Biochemist: The target is [Ribosomal protein bS18]-alanine N-acetyltransferase.

Target sequence: MIRTMQASDVDSVAQIEKLVQTHPWSRQQFIESLNSYQCTVIELNSKVVGFCILQPVLDEANLLLMAVDPKMQGQGLGYELLSASIDQLKNEPVQIFLEVRESNKAAIGLYEKTGFHQIDLRRNYYPTQEGGRENAVIMVKTCTDDFASLF

Starting minibinder sequence: SEETFLQFYKISYVIRKIVGDKMPLTDEDRQEIADVVMKYLADPTDENAEEIIELLRKLFVKYQGGDRGEFERGLEELKELLREIKEAREQ

Backbone model:
Amino acid sequence: MIRTMQASDVDSVAQIEKLVQTHPWSRQQFIESLNSYQCTVIELNSKVVGFCILQPVLDEANLLLMAVDPKMQGQGLGYELLSASIDQLKNEPVQIFLEVRESNKAAIGLYEKTGFHQIDLRRNYYPTQEGGRENAVIMVKTCTDDFASLF
Amino acid sequence: SEETFLQFYKISYVIRKIVGDKMPLTDEDRQEIADVVMKYLADPTDENAEEIIELLRKLFVKYQGGDRGEFERGLEELKELLREIKEAREQ
């Protein structure tokens, strides 16, 4: 079941984020996001197993963060969560953007399956745990046939 | 084609960075940009590329669109992308 994230979900969401991220958001950042962004969770057997944070900006949106509990990956939950969260956007964006580590092939594959395409590469954007840096892939999902609206 | 749509999205992404919030485009401005971009993708000549560049210069002046140095750097990024698209099509 996909539903709006509540303050009571934040500890579960923060725990999932720690399992999948090198530089996770703090608990406070999740709390602040509840009032600023569209925040959704996916439940399985009354347990939060994933989350998605979308930032609507005028006629666009940014996917700021999403994750699925590693123990629940490989079951299509990421696709279900992202698709339903995009469908719930009230600003009806013409495009949705995201940034992802070039090394994160699983996430890139999920985004491609959801209709995102790579449009840019930002060199040395993300720090790595070894002290170096890696590239970010910029991806876009286009949600309109009205090409003039993309300017 | 799917490749043409992706090329369009790459161009629009670069142009939106150039325009930013400093050039508050009207719907007519947006349609003019779309028209010259589609013309270039249909026929990627240097003349058609220059038509895009000159339209953006005209809009920069019209809206007094901020820092000229930033604008010119954005135009150089766009010119490079247009060149890459032209070269890819010739293969």

Structural biologist: All structures and effects here come from comparing computed models, not from measurements.

Biochemist: What does the binder mutation Tyr13 to Phe do?

Structural biologist: It is predicted to weaken binding. Tyr13, in helix 1, lies against the target's Phe97, Ile119, Asp120 and Ile138 and hydrogen-bonds to its Arg122. Phe keeps the packing but lacks the hydroxyl, so the lost hydrogen bond is the likely cost.

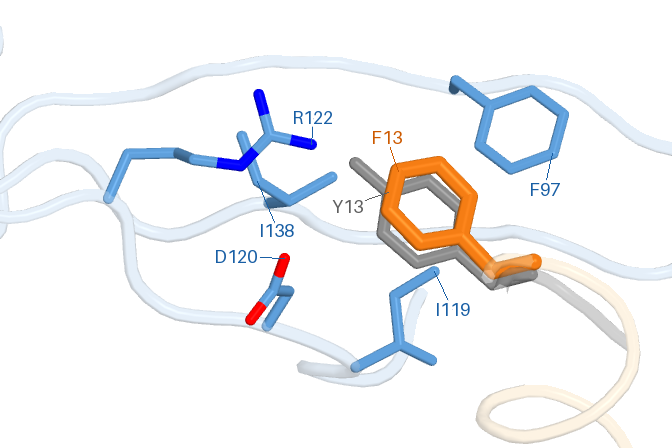
Binder Tyr13 (gray) to Phe (orange), with target Phe97, Ile119, Asp120, Arg122 and Ile138 in blue. Each close-up shows one of several predicted models, with close polar atoms joined by dashes; some don't hold up in repeat predictions, and the text doesn't count them.

Biochemist: What about Arg16 to Phe, in the same helix?

Structural biologist: That is predicted to weaken binding greatly. Arg16 forms salt bridges with the target's Asp59 and Glu60, rests against its Leu150 and Phe151, and hydrogen-bonds to the Leu150 backbone. Phe cannot supply those polar interactions, which may explain the loss, but the mutant has no reliable placement on the target to inspect.

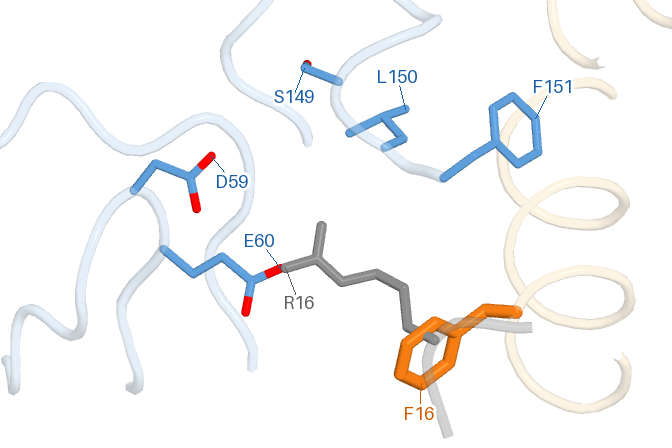
Binder Arg16 to Phe, with target Asp59, Glu60, Leu150 and Phe151.

Biochemist: And Phe5 to Trp, near the start of helix 1?

Structural biologist: Binding is predicted to weaken. Either ring meets the target's Phe147, and the binder's Tyr9 even gains contact with that residue. The contacts do not show why the larger ring fares worse.

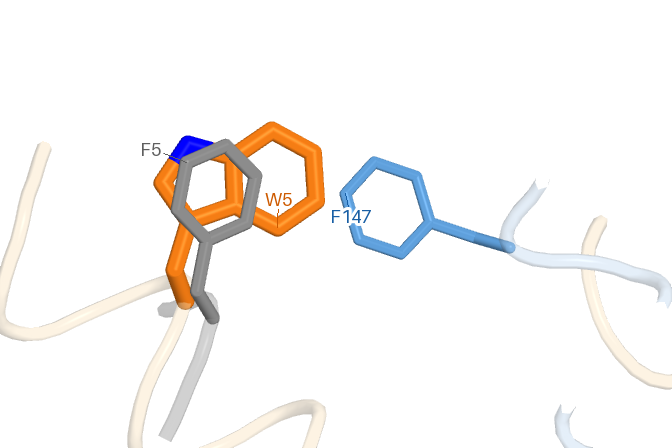
Binder Phe5 to Trp, beside target Phe147.

Biochemist: How does Ile15 to Leu fare?

Structural biologist: It is predicted to weaken binding sharply. Ile15, in helix 1, touches the target's Phe151, whereas the Leu variant cannot be positioned with confidence. The two side chains are equal in size and both hydrophobic, so their different branching may matter.

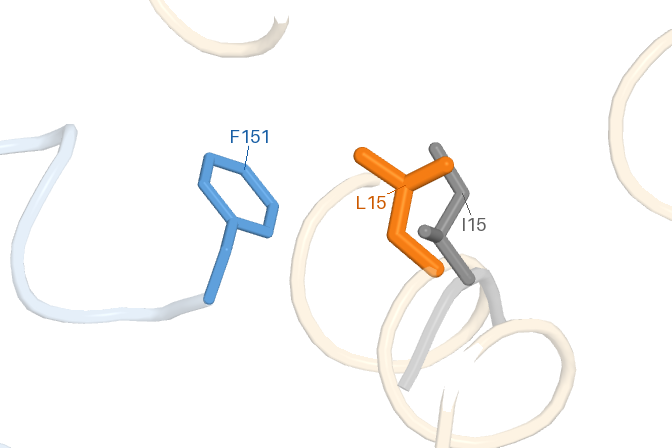
Binder Ile15 to Leu, beside target Phe151.

Biochemist: What happens with Arg16 to His?

Structural biologist: This step is predicted to weaken binding greatly, and the bound arrangement becomes uncertain. His is shorter than Arg and mostly uncharged at neutral pH, so it probably cannot replace the salt bridges to the target's Asp59 and Glu60. The starting design remains the incumbent.

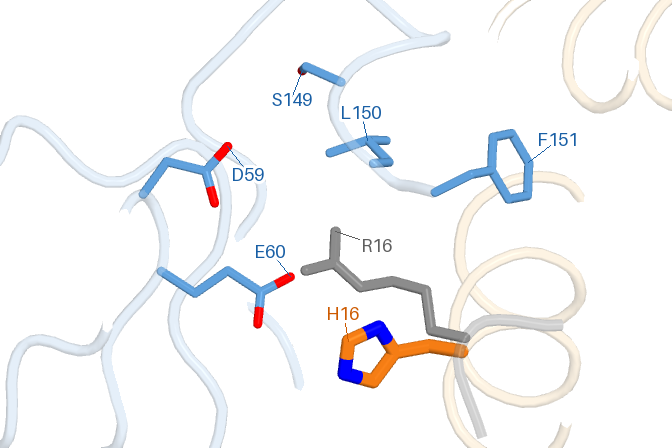
Binder Arg16 to His, with target Asp59, Glu60, Leu150 and Phe151.

Biochemist: And Ser12 to Ala, also in helix 1?

Structural biologist: It is predicted to strengthen binding, and this variant becomes the incumbent. Both residues sit against the target's Phe151, and removing a hydroxyl plausibly gives that ring a more suitable, nonpolar neighbour. The binder's Leu25 also reaches Phe151 now, while its Arg16 stops packing against target Glu60.

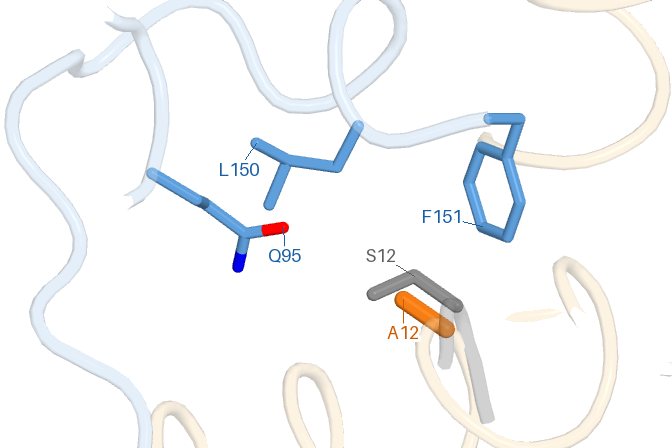
Binder Ser12 to Ala, with target Gln95, Leu150 and Phe151.

Biochemist: With Ala12 in place, what does Tyr9 to Leu do?

Structural biologist: It is predicted to strengthen binding greatly, so Leu9 is carried forward. In the incumbent, this helix 1 Tyr contacts the target's His117, Thr142 and Leu150, and Leu keeps only His117. Elsewhere, binder Phe5 gains target His117 and binder Val37 gains target Phe151, while binder Leu6 and Leu25 lose their respective packing there. The smaller side chain may let the helices settle into a better fit.

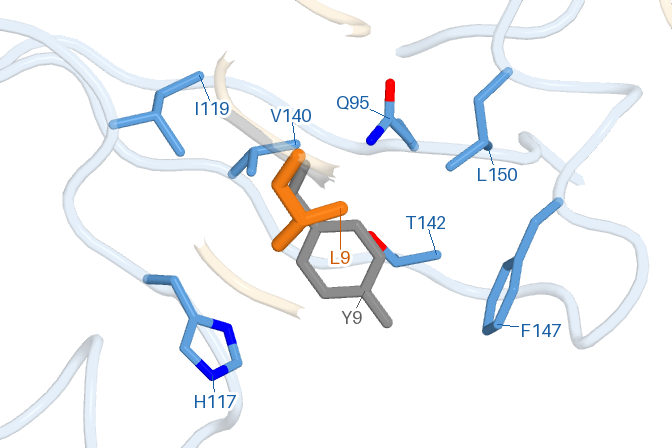
Binder Tyr9 to Leu, with target residues including His117, Val140, Thr142 and Leu150.

Biochemist: What about Lys17 to Arg, further along helix 1?

Structural biologist: Predicted binding is about the same, and Lys stays. Its salt bridge to the target's Asp120 gives way to an Arg lying near the target's positively charged Arg122. That looks unfavourable, so the contacts alone do not explain the neutral result.

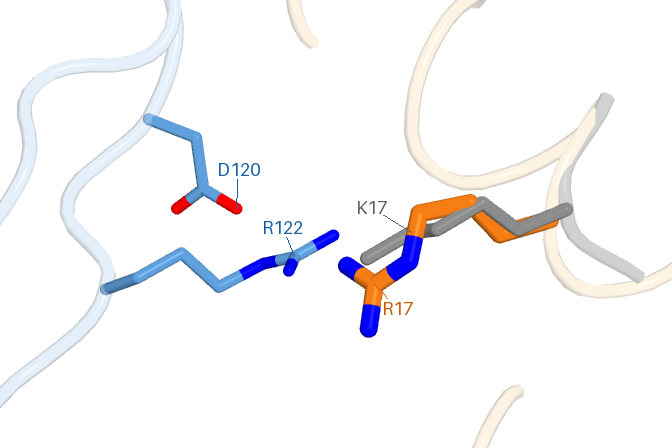
Binder Lys17 to Arg, with target Asp120 and Arg122.

Biochemist: How does Phe5 to Leu compare with the incumbent?

Structural biologist: The mutation is predicted to weaken binding. Phe5 spans the target's His117 and Phe147, but Leu reaches only Phe147. Since Trp also fares worse, in the starting design, the position seems to suit the particular size and shape of Phe.

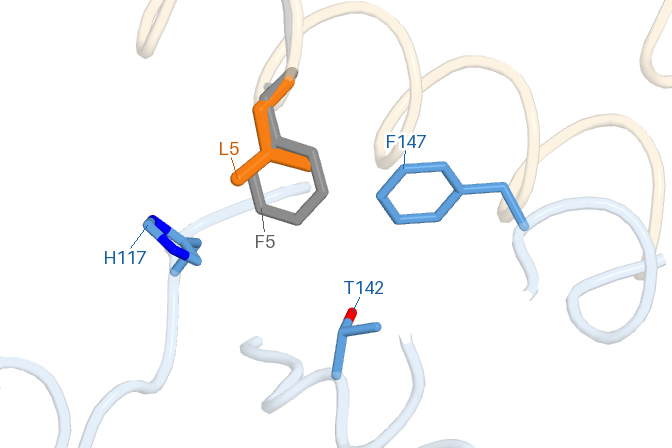
Binder Phe5 to Leu, with target His117, Thr142 and Phe147.

Biochemist: And Phe5 to Leu together with Lys17 to Gln?

Structural biologist: The pair is predicted to weaken binding. Leu5 again loses the target's His117, and the neutral Gln17 gives up the salt bridge to target Asp120, only grazing target Arg122. Leu5 alone brings a similar setback, so there is no clear sign that Gln17 adds to it.

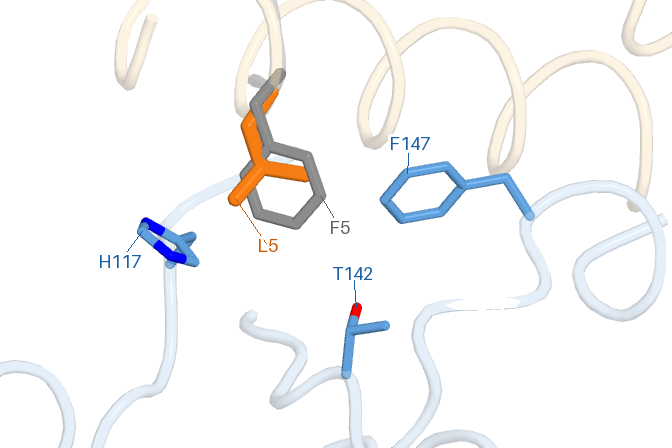
Binder Phe5 to Leu in the paired step, with target His117, Thr142 and Phe147.

Biochemist: In helix 2, what does Arg30 to Leu do?

Structural biologist: Weaker binding is predicted. Arg30 lies against the target's Ala148 and Phe151, while Leu keeps only Ala148. The binder's Arg16 also loses its packing with target Leu150. Arg has a long hydrocarbon stem, and that reach may be what this position needs.

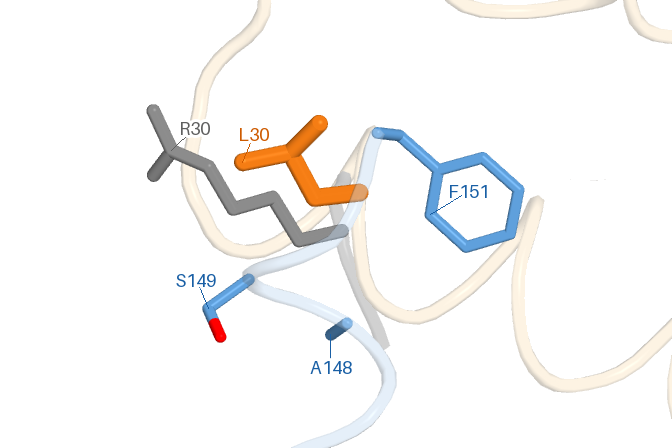
Binder Arg30 to Leu, with target Ala148, Ser149 and Phe151.

Biochemist: What about Leu6 to Val in helix 1, with Ala34 to Leu in helix 2?

Structural biologist: Together they are predicted to strengthen binding, and both join the incumbent. Leu6 only brushes the target's His117, Gln118 and Ile119, whereas Val settles against His117. Leu34 keeps Ala's contacts with target Ala148 and Phe151 and extends to Phe147. Binder Leu9 gains target Val140, though binder Arg16 loses its packing with target Leu150. Fuller hydrophobic packing is a plausible reason, but neither mutation can be credited separately.

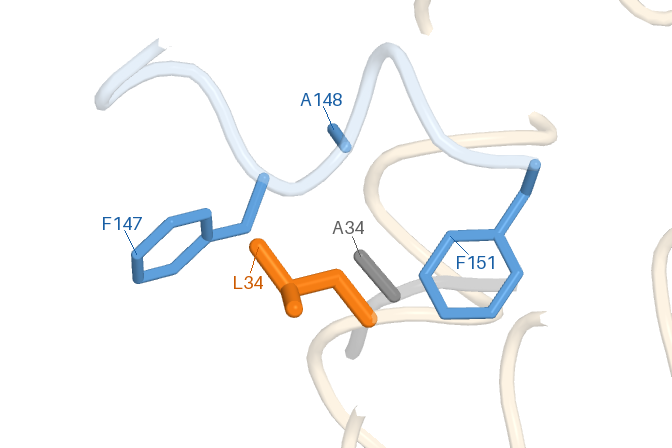
Binder Ala34 to Leu, with target Phe147, Ala148 and Phe151.

Biochemist: And Lys10 to Gln, in helix 1?

Structural biologist: Binding is predicted to stay essentially unchanged, so the incumbent stands. Both side chains lean on the target's Ile119, which suggests that this contact depends on the carbon stem more than on the charge.

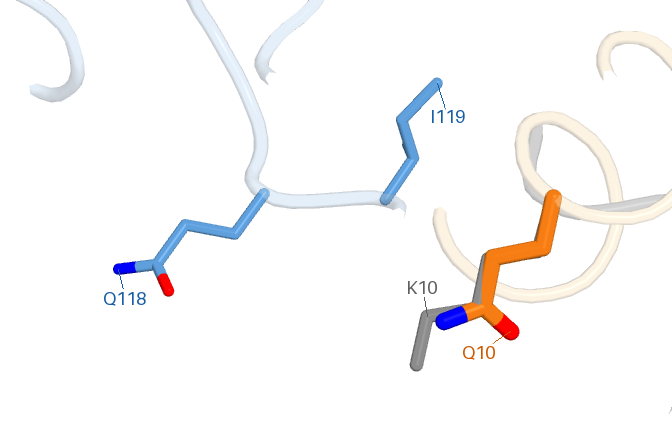
Binder Lys10 to Gln, with target Gln118 and Ile119.

Biochemist: What does Ile15 to Leu do in this incumbent?

Structural biologist: It is predicted to weaken binding, though less severely than in the starting design. Leu still touches the target's Phe151, but the binder's Arg16 loses its packing against that residue as its Leu25 gains contact. Both results suggest that the branching of Ile better suits the arrangement around Phe151.

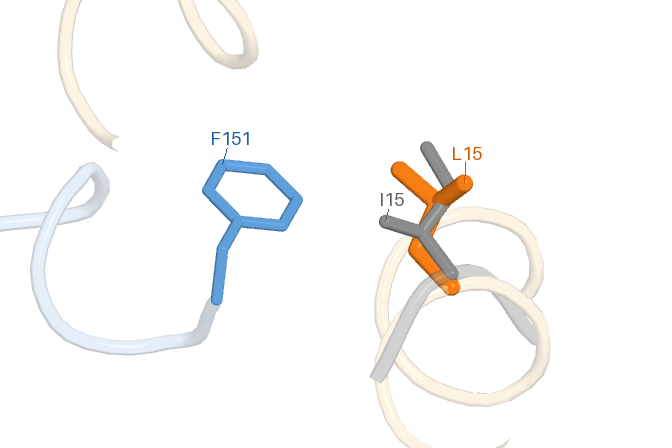
Binder Ile15 to Leu, next to target Phe151.

Biochemist: How about Phe8 to Leu, also in helix 1?

Structural biologist: The prediction is for little change in binding, and Phe stays. Phe8 contacts the target's Phe147, Leu150 and Phe151. Leu retains only Phe147, while binder Phe5 picks up target Thr142. That gain may compensate, or the lost contacts may contribute little.

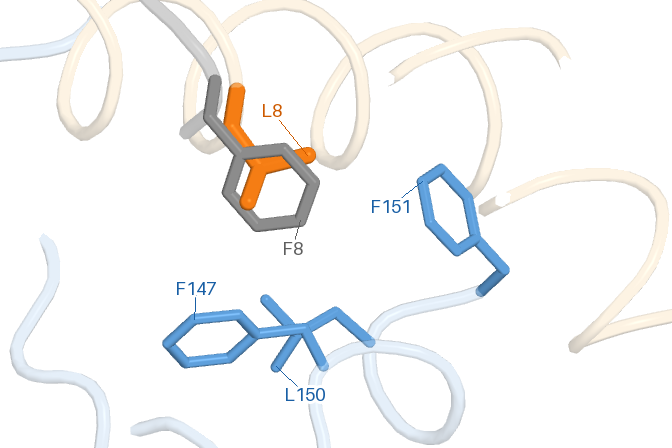
Binder Phe8 to Leu, with target Phe147, Leu150 and Phe151.

Biochemist: What happens with Glu2 to Thr and Arg16 to Phe together?

Structural biologist: This step is predicted to weaken binding. Glu2, at the start of helix 1, hydrogen-bonds to the target's His117, while Thr makes no lasting contact. Arg16 here packs against target Phe151 and hydrogen-bonds to its backbone, whereas Phe lies against target Glu60 and Phe97. Binder Lys17 gains a salt bridge to target Asp120, and binder Leu25 reaches Phe151. The lost hydrogen bonds may outweigh those gains, and the earlier result for Phe16 alone makes it the likelier cause.

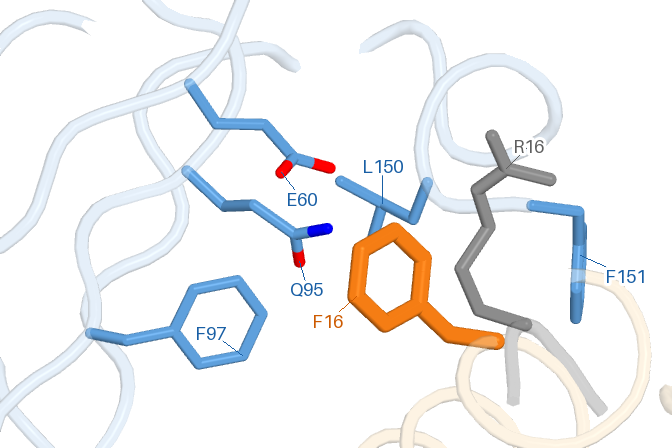
Binder Arg16 to Phe, with target Glu60, Phe97, Leu150 and Phe151.

Biochemist: And Glu2 to Asp with Ile33 to Val?

Structural biologist: Predicted binding holds about level, and neither is kept. The shorter Asp2 loses the hydrogen bond and only skims the target's His117. In helix 2, Val33 preserves Ile's contact with target Phe151. Shortening both side chains seems tolerated, although opposing effects could be cancelling.

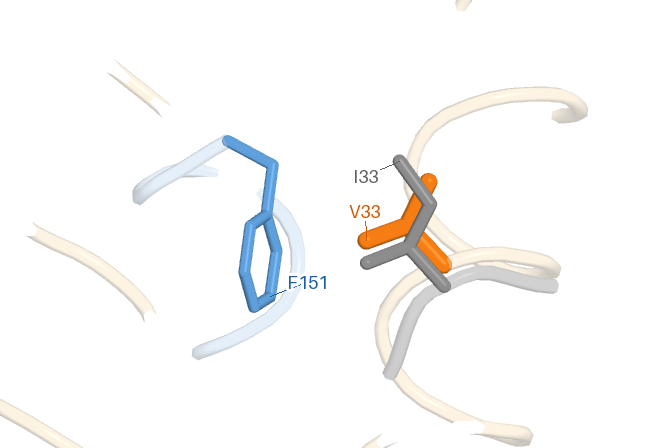
Binder Ile33 to Val, beside target Phe151.

Biochemist: What about Lys10 to Phe with Leu34 to Met?

Structural biologist: The combination is predicted to weaken binding greatly. Phe10 keeps the target's Ile119 and adds its Asp120, while Met34, like Leu, meets target Phe147, Ala148 and Phe151. Binder Tyr13 loses its packing with Asp120, and binder Glu77 no longer sits near that like charge. Binder Arg16 exchanges its hydrogen bond to the Phe151 backbone for a salt bridge with target Asp59. A bulky ring beside Asp120 could disturb its neighbours, or the flexible Met could fit less well, but this step cannot separate the two.

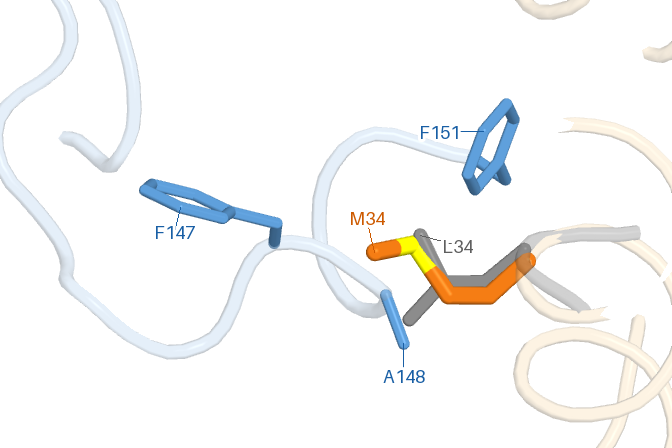
Binder Leu34 to Met, with target Phe147, Ala148 and Phe151.

Biochemist: Which design comes out best overall?

Structural biologist: The one carrying Leu6 to Val, Tyr9 to Leu, Ser12 to Ala and Ala34 to Leu. Together these are predicted to strengthen binding greatly over the start, and the interface is modelled with confidence.

Its sequence is: SEETFVQFLKIAYVIRKIVGDKMPLTDEDRQEILDVVMKYLADPTDENAEEIIELLRKLFVKYQGGDRGEFERGLEELKELLREIKEAREQ

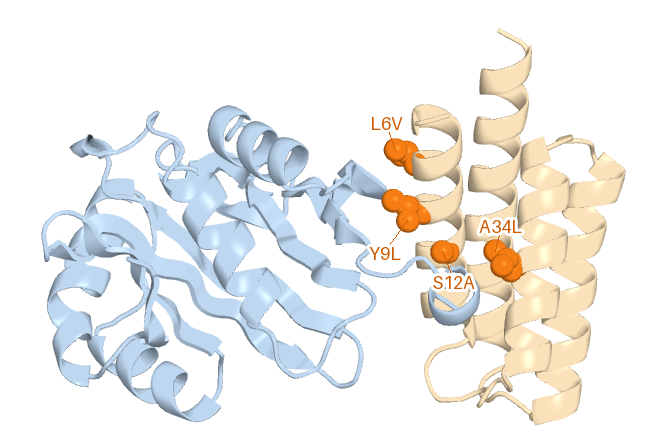
The whole final complex, with the target pale blue, the binder pale orange and the side chains that differ from the start as orange spheres.

Biochemist: So what does this target want from a binder?

Structural biologist: The predictions favour a closely fitted, largely nonpolar surface around the target's Phe147, Ala148 and especially Phe151. On the binder, that means a small Ala12, a beta-branched Ile15 and a long Arg30, supported by Phe8, Ile33 and Val37. Leu34 extends this surface and is favoured in combination with Val6. Near the target's His117, the models prefer Leu to Tyr at binder position 9, and Phe to either Leu or Trp at position 5.

They also favour keeping two polar side chains on the binder. Arg16 finds either the target's acidic residues or its backbone, and Tyr13 covers the patch around target Phe97 and Ile119. Tyr outranks Phe in the starting design, although its hydrogen bond to target Arg122 is absent from the final model.

Binder Leu8, Gln10, Arg17 and the pairing of Asp2 with Val33 appear tolerated. The predictions argue against Phe or His at 16, Leu at 15 or 30, and Phe10 combined with Met34. Overall, they favour matching each side chain's shape to its site over simply adding bulk or hydrophobicity.